User: I'm looking at a small two-helix binder for a target surface that poses an awkward chemical problem. A greasy strip (L90, V91, A93, A94, A97, P98) lies beside charges of both signs: R34, D37, D86, R87 and R89. A binder has to bury the first without leaving the second unanswered. The target is 30S ribosomal protein S13 from an Actinomycetes bacterium.
Target sequence: MAVSSQALQALAQANDVRAVRARLKRRLATSELRAADVLVTPPREAARMEIAAVLGSQRGWGPRRCQRFLARLGISERKSIGSLTDRQRLVLAAQLAPSAQPPGTTEPDRVSR
Starting binder, 67 residues: MKKEEILHSLSLIEKMNPRLEKMLKEFEKDVKAGAPPETLKKEFDEYKDGVQVKLDFVDFVVKNIAQ
How should I treat the structures and verdicts we discuss?

Reply: As computed, both of them: the structures are models, and no laboratory affinity measurement supports any verdict on binding here. In the starting model, helix 1 of the binder carries most of the polar contacts, with H8 and K15 at target D37, and R19 and K22 at target D86. Helix 2 adds V53, F57 and F60 against the greasy strip. This start is the current lead until something is predicted to beat it.

User: Take V53 first, on helix 2 of the binder. It packs against target L90 and V91. I'm tempted to drop V53→I from the panel. Would that mean missing a better binder?

Reply: Yes, keep it; it is predicted to bind better, so V53→I joins the current lead. I53 still lies on target L90 and V91. Elsewhere, binder M16 now reaches target A93, and binder D49 forms a salt bridge with target R87. The likely reason is size: isoleucine offers a little more greasy surface to a greasy patch.

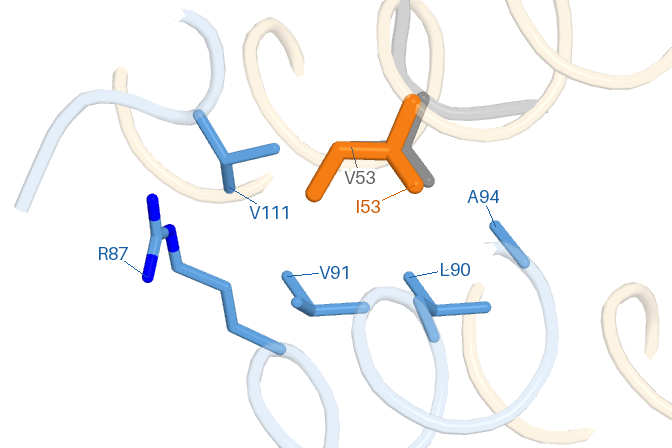
V53→I near target L90 and V91, with the old side chain in gray, the new one in orange and the target's residues in blue. Only one of the repeated predictions is pictured each time, with dashes for its possible hydrogen bonds; the text follows the consensus of the predictions, so the two can differ.

User: Next, a double edit on that lead: K22→H + F57→V. K22, on helix 1, has a salt bridge with target D86, and F57, on helix 2, packs on target A94 and A97. Indicate whether the pair raises, lowers, or preserves binding to the target.

Reply: It lowers predicted binding, by a wide margin, so the current lead stays. H22 keeps only a hydrogen bond to target D86, and V57 just grazes target A94. Binder M16 also loses A93 and A94. Valine is much smaller than phenylalanine, which probably leaves the alanine patch poorly covered, but the two edits came together and the loss can't be divided between them.

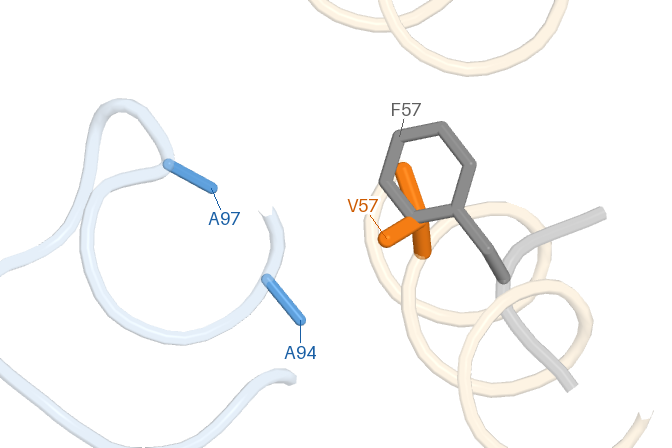
F57→V, part of the double edit, beside target A94 and A97.

User: Now H8→E + K42→Y. H8, on helix 1, hydrogen-bonds to target R34 and D37 and packs on both. K42, on helix 2, has no steady contact with the target. Does this pair strengthen or weaken the complex?

Reply: It weakens the predicted complex severely, and the current lead is unchanged. E8 forms a salt bridge with target R34 and touches P98, but its contact with D37 is gone. A plausible reason is charge: glutamate suits an arginine and not a neighboring aspartate. Y42 still touches nothing steadily, though its share in the loss can't be excluded from this design alone.

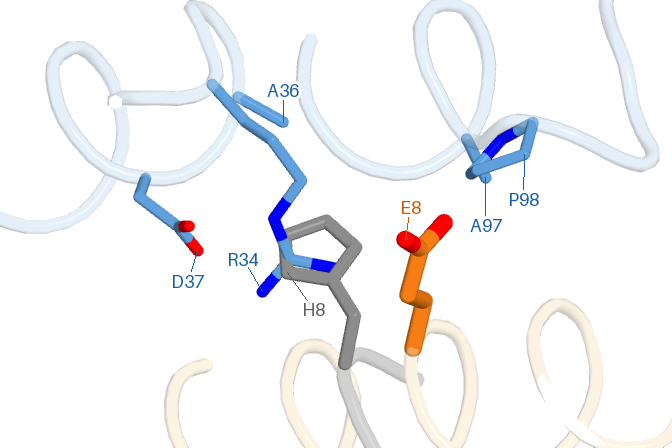
H8→E, part of the double edit, near target R34, D37 and P98.

User: D56 is on helix 2 and makes no steady contact in the current lead. Does D56→Y make this binder stickier to the target?

Reply: No, it is predicted to be far less sticky, so D56 stays. Y56 does find a target residue, Q101. Meanwhile binder L12 loses target A97, and binder M16 loses A93 and A94. Perhaps the bulky ring is accommodated at the expense of that greasy packing; either way, one new contact doesn't make up for it in the prediction.

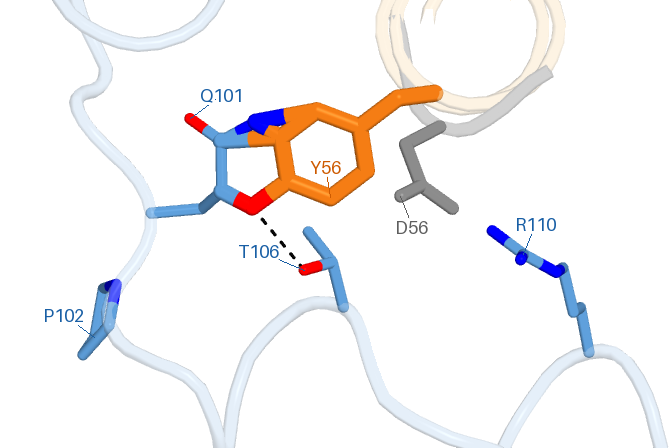
D56→Y near target Q101, with the old binder laid onto the new pose.

User: R19 looks busy. From helix 1 it forms a salt bridge with target D86, hydrogen-bonds to the backbone of target V40, and packs on D86, R89 and L90, though it also sits close to R89, a like charge. Tell me what R19→T does to affinity for the target.

Reply: It lowers predicted affinity, plainly though not drastically, and R19 remains in the current lead. T19 still packs on target D86 and L90, but the salt bridge and the hydrogen bond disappear. Threonine is too short and uncharged to replace them, which probably outweighs any relief from moving a positive charge away from R89.

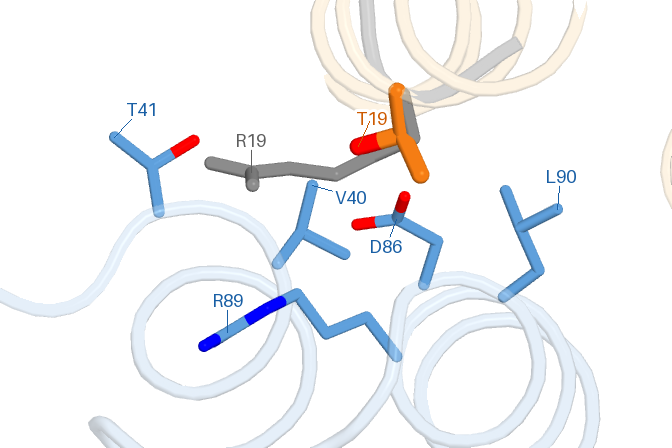
R19→T near target V40, D86, R89 and L90.

User: Another pair on helix 1: L20→E + K22→E. L20 packs on target L90, and K22 has its salt bridge with target D86. I'm tempted to drop this design from the panel. Would that mean missing a better binder?

Reply: No, drop it; predicted binding declines clearly, and the current lead holds. E20 hardly meets target L90, and E22 hardly meets D86. Binder R19 also loses its hydrogen bond to the backbone of V40. Charge is the likely problem: one glutamate faces a greasy leucine and the other faces an aspartate. The design doesn't show which costs more.

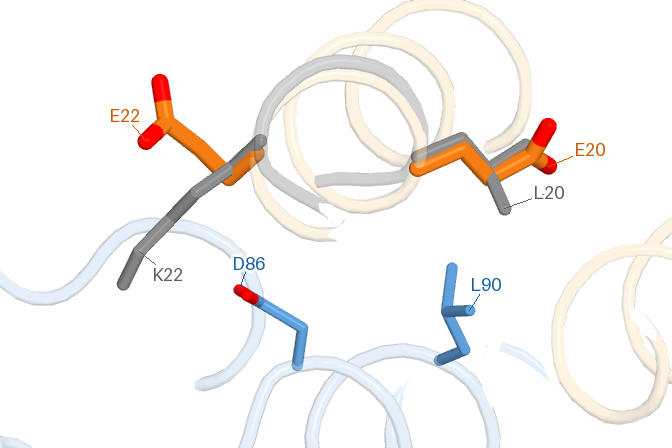
L20→E + K22→E near target L90 and D86.

User: E46, on helix 2, has no steady target contact. Indicate whether E46→D raises, lowers, or preserves binding to the target.

Reply: It preserves predicted binding, near enough, so the edit isn't carried forward. D46 now packs on target R87, while binder M16 loses A93. The negative charge is kept and the side chain is only slightly shorter, so a small effect is unsurprising.

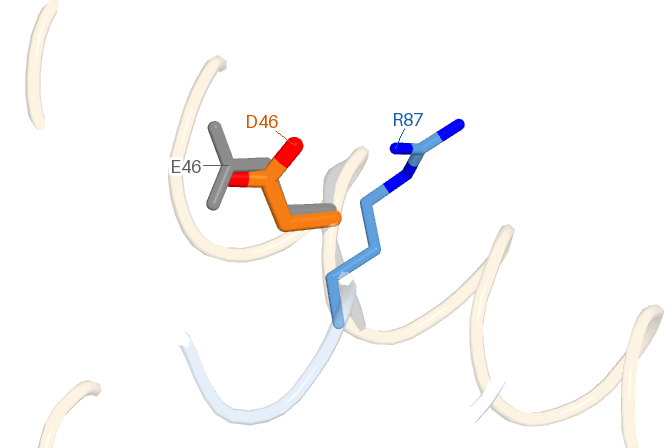
E46→D near target R87, with the old binder laid onto the new pose.

User: Back to R19, now with a partner: R19→V + N64→R. R19 still has its salt bridge with target D86 and its hydrogen bond to the backbone of V40. N64, near the end of helix 2, touches nothing steadily. Does the pair strengthen or weaken the complex with the target?

Reply: It strengthens the predicted complex by a large margin, so both edits join V53→I in the current lead. V19 packs on target D86 and L90, the same two residues T19 reached, and R64 hydrogen-bonds to the backbone of target S99. That new polar contact may help, and valine is greasier than threonine beside L90. Since the edits arrived together, neither can claim the gain.

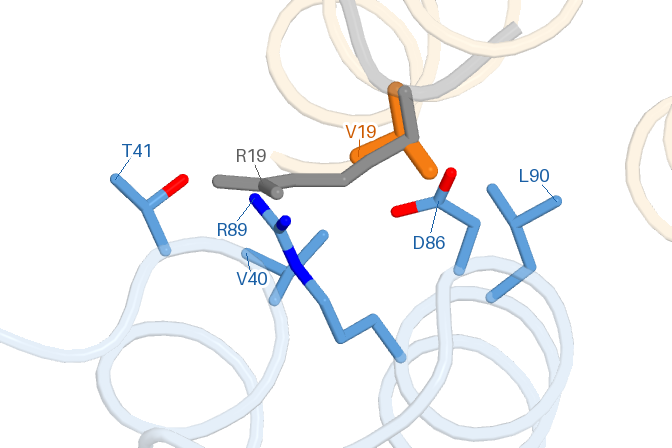
R19→V, part of the double edit, near target V40, D86, R89 and L90.

User: On this new lead, H8 contacts target R34, D37 and now P98, and F57 packs on target A94 and A97. Does H8→Y + F57→Y make this binder stickier to the target?

Reply: No, it is predicted to be about equally sticky, so the current lead keeps H8 and F57. Y8 still packs on target R34 and D37 and hydrogen-bonds to D37. Y57 still covers A94 and A97. Tyrosine is aromatic and can also hydrogen-bond, which probably lets it stand in at both places, though a small gain at one could hide a small loss at the other.

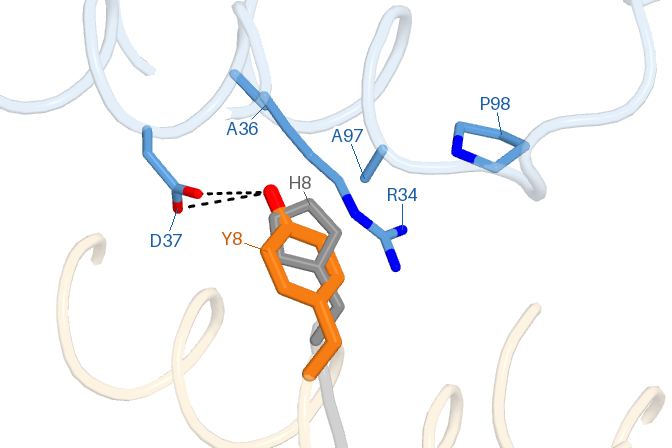
H8→Y, part of the double edit, near target R34, D37 and P98.

User: Then K22→D + F57→H. K22 forms the salt bridge with target D86, and F57 covers target A94 and A97. Tell me what this pair does to affinity for the target.

Reply: It lowers predicted affinity sharply, and the current lead stands. The model doesn't settle on a trustworthy arrangement, so there are no new contacts worth reading. Aspartate opposite target D86 sets like charges against each other, and histidine is more polar than phenylalanine for an alanine patch. Either could contribute; the pair doesn't separate them.

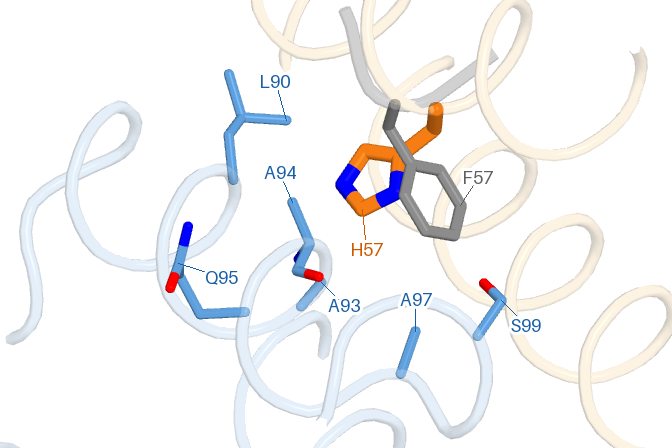
F57→H, part of the double edit, near target A94 and A97, with the variant laid onto the earlier design's pose.

User: L12, on helix 1, packs on target A36, D37 and A97, while D49, on helix 2, has a salt bridge with target R87. I'm tempted to drop L12→F + D49→S from the panel. Would that mean missing a better binder?

Reply: No, drop it; predicted binding falls a long way, and the current lead is kept. F12 actually touches more of the target: R34, A36, A93, L96 and A97. S49 keeps a hydrogen bond to R87 but has no charge for a salt bridge. Binder H8 loses D37 altogether. The larger ring may crowd its surroundings, though the charge lost at 49 could matter too.

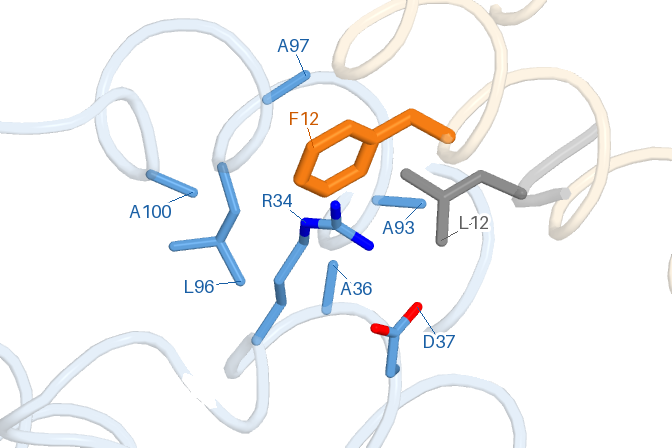
L12→F, part of the double edit, near target A36, D37, A93 and A97.

User: H8→E was tested earlier only alongside K42→Y. Here it is alone on the current lead, where H8 hydrogen-bonds to target R34 and D37 and also packs on P98. Indicate whether it raises, lowers, or preserves binding to the target.

Reply: It lowers predicted binding, again by a lot, so H8 stays. E8 keeps a salt bridge with target R34 but no contact with D37 or P98. With no second edit to share the blame, this isolates the cost of glutamate here. Its negative charge next to D37 remains the likeliest reason.

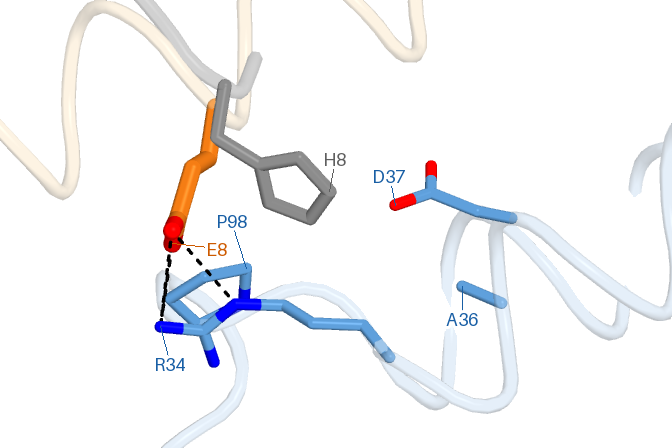
H8→E as a single edit, near target R34, D37 and P98.

User: What about a greasy residue there? In H8→L + F60→I, H8 gives up its polar contacts with target R34 and D37, and F60, on helix 2, starts out packed on target S99 and A100. Does the pair strengthen or weaken the complex?

Reply: It weakens the predicted complex greatly, leaving the current lead as it was. L8 packs only on target R34, and I60 only on S99. Leucine can't hydrogen-bond through its side chain, so D37 is probably left unanswered. The smaller side chain at 60 may add to the loss, but its part isn't isolated.

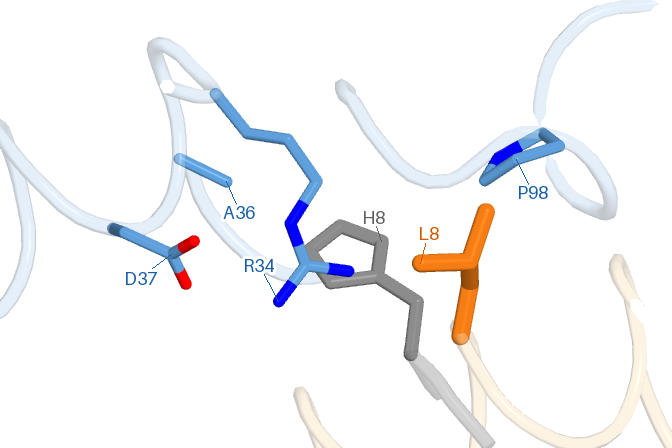
H8→L, part of the double edit, near target R34, D37 and P98.

User: E43 is on helix 2, with no steady target contact. Does E43→D make this binder stickier to the target?

Reply: No, about equally sticky by prediction, so it isn't adopted. D43 doesn't touch the target either. Some contacts shift elsewhere: binder R64 packs on target S99, while H8 loses its hydrogen bond to R34. A same-charge swap away from the interface would be expected to matter little.

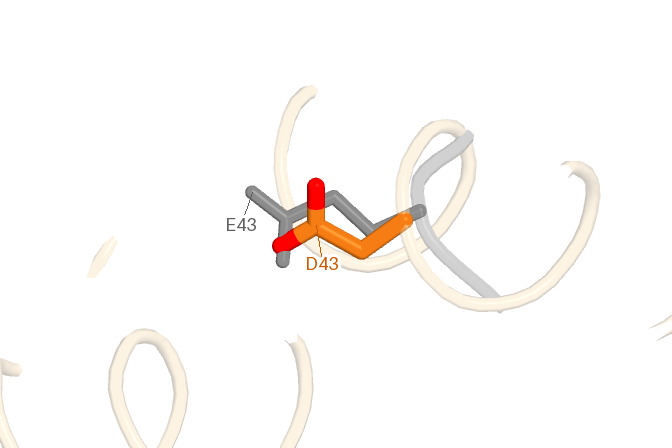
E43→D on helix 2, where no target residue is close enough to be drawn.

User: K15, on helix 1, forms a salt bridge with target D37 and packs on V40. Tell me what K15→Q does to affinity for the target.

Reply: It leaves predicted affinity essentially unchanged, and the current lead keeps K15. Q15 hydrogen-bonds to target D37 and T41 and still packs on V40. Those polar contacts probably compensate for the lost charge pairing.

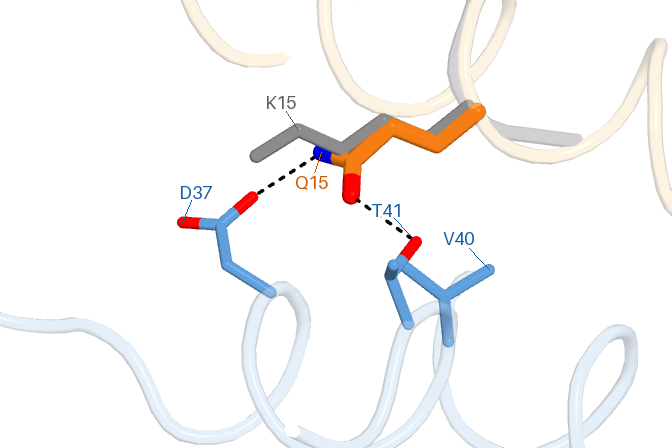
K15→Q near target D37, V40 and T41.

User: E5, near the start of helix 1, packs on target P98. I'm tempted to drop E5→M from the panel. Would that mean missing a better binder?

Reply: No, it is predicted to bind about the same, so E5 remains. M5 packs on target P98 and also S99. Methionine is greasier, but the extra contact is modest, and the prediction gives it no clear reward.

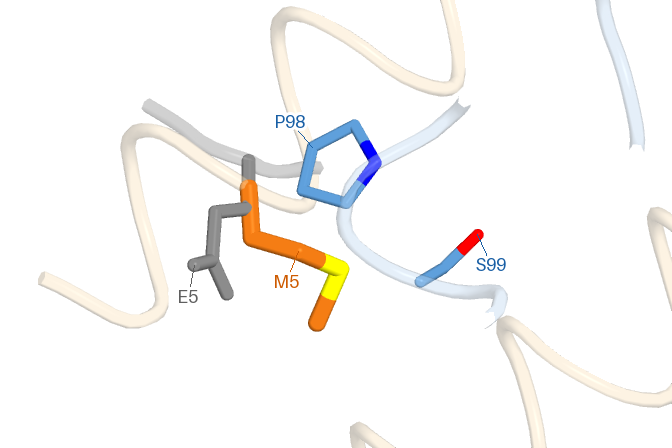
E5→M near target P98 and S99.

User: And M23, on helix 1, which packs on target D86? Indicate whether M23→Y raises, lowers, or preserves binding to the target.

Reply: It lowers predicted binding heavily, and the current lead stays in place. The contacts don't explain why: Y23 still packs on D86 and even gains a hydrogen bond to the backbone of target R87. It is a useful warning that a longer contact list need not mean a better predicted binder.

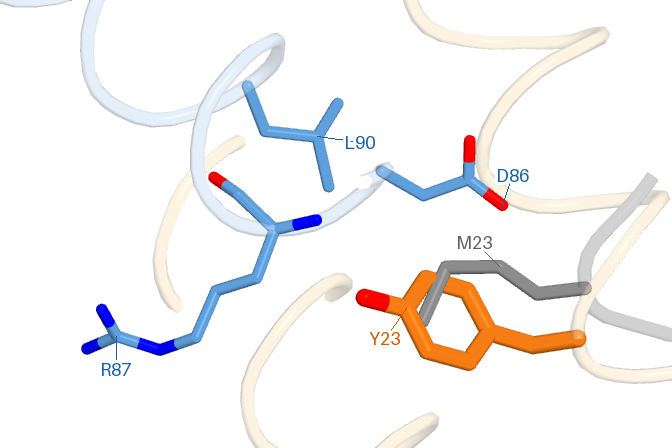
M23→Y near target D86, R87 and L90.

User: So which design comes out on top, and what does it look like?

Reply: The best is the lead carrying V53→I, R19→V and N64→R, predicted to bind far better than the start.
Final binder: MKKEEILHSLSLIEKMNPVLEKMLKEFEKDVKAGAPPETLKKEFDEYKDGVQIKLDFVDFVVKRIAQ

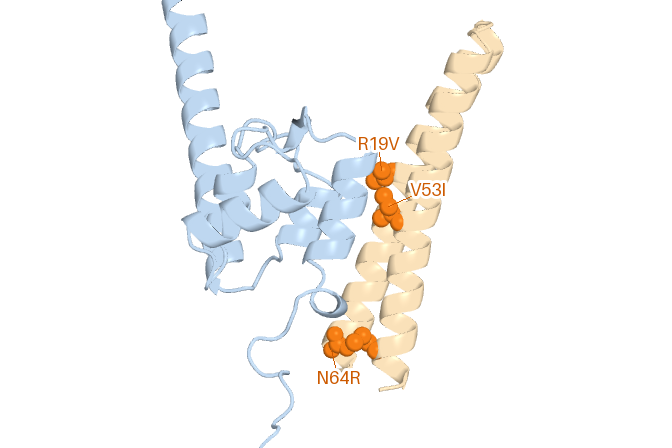
The whole final complex, with the target in pale blue, the binder in pale orange and the side chains that differ from the start as orange spheres.

User: What does this target want from a binder, then?

Reply: The predictions favor a greasy core with well-matched charges around it. On the binder, I53 faces target L90 and V91, and isoleucine is preferred to valine. M16 and L20 also cover L90. F57 sits on A94 and A97, where an aromatic ring seems to suit: tyrosine was tolerated in a pair, while valine and histidine appeared only in poor designs that also changed K22. F60 is best left alone, on thinner evidence.

Position 8 needs a side chain that can satisfy target D37 as well as R34. Histidine does so, and tyrosine seems able to; glutamate is clearly unfavorable, and leucine looks poor. At 15, lysine and glutamine both serve D37. At 22, keep the positive charge facing D86, since every design without it fared worse, always with another edit present. At 19, threonine loses to arginine, while valine succeeds only in company with R64, whose contact with the S99 backbone is worth keeping.

Avoid negative charge beside D37 or D86, and be wary of adding bulk: tyrosine at 56 or 23 is heavily penalized, and phenylalanine at 12 appears in a poor pair. Small, charge-preserving swaps at 43 and 46 change little, so they are unpromising places to look for gains.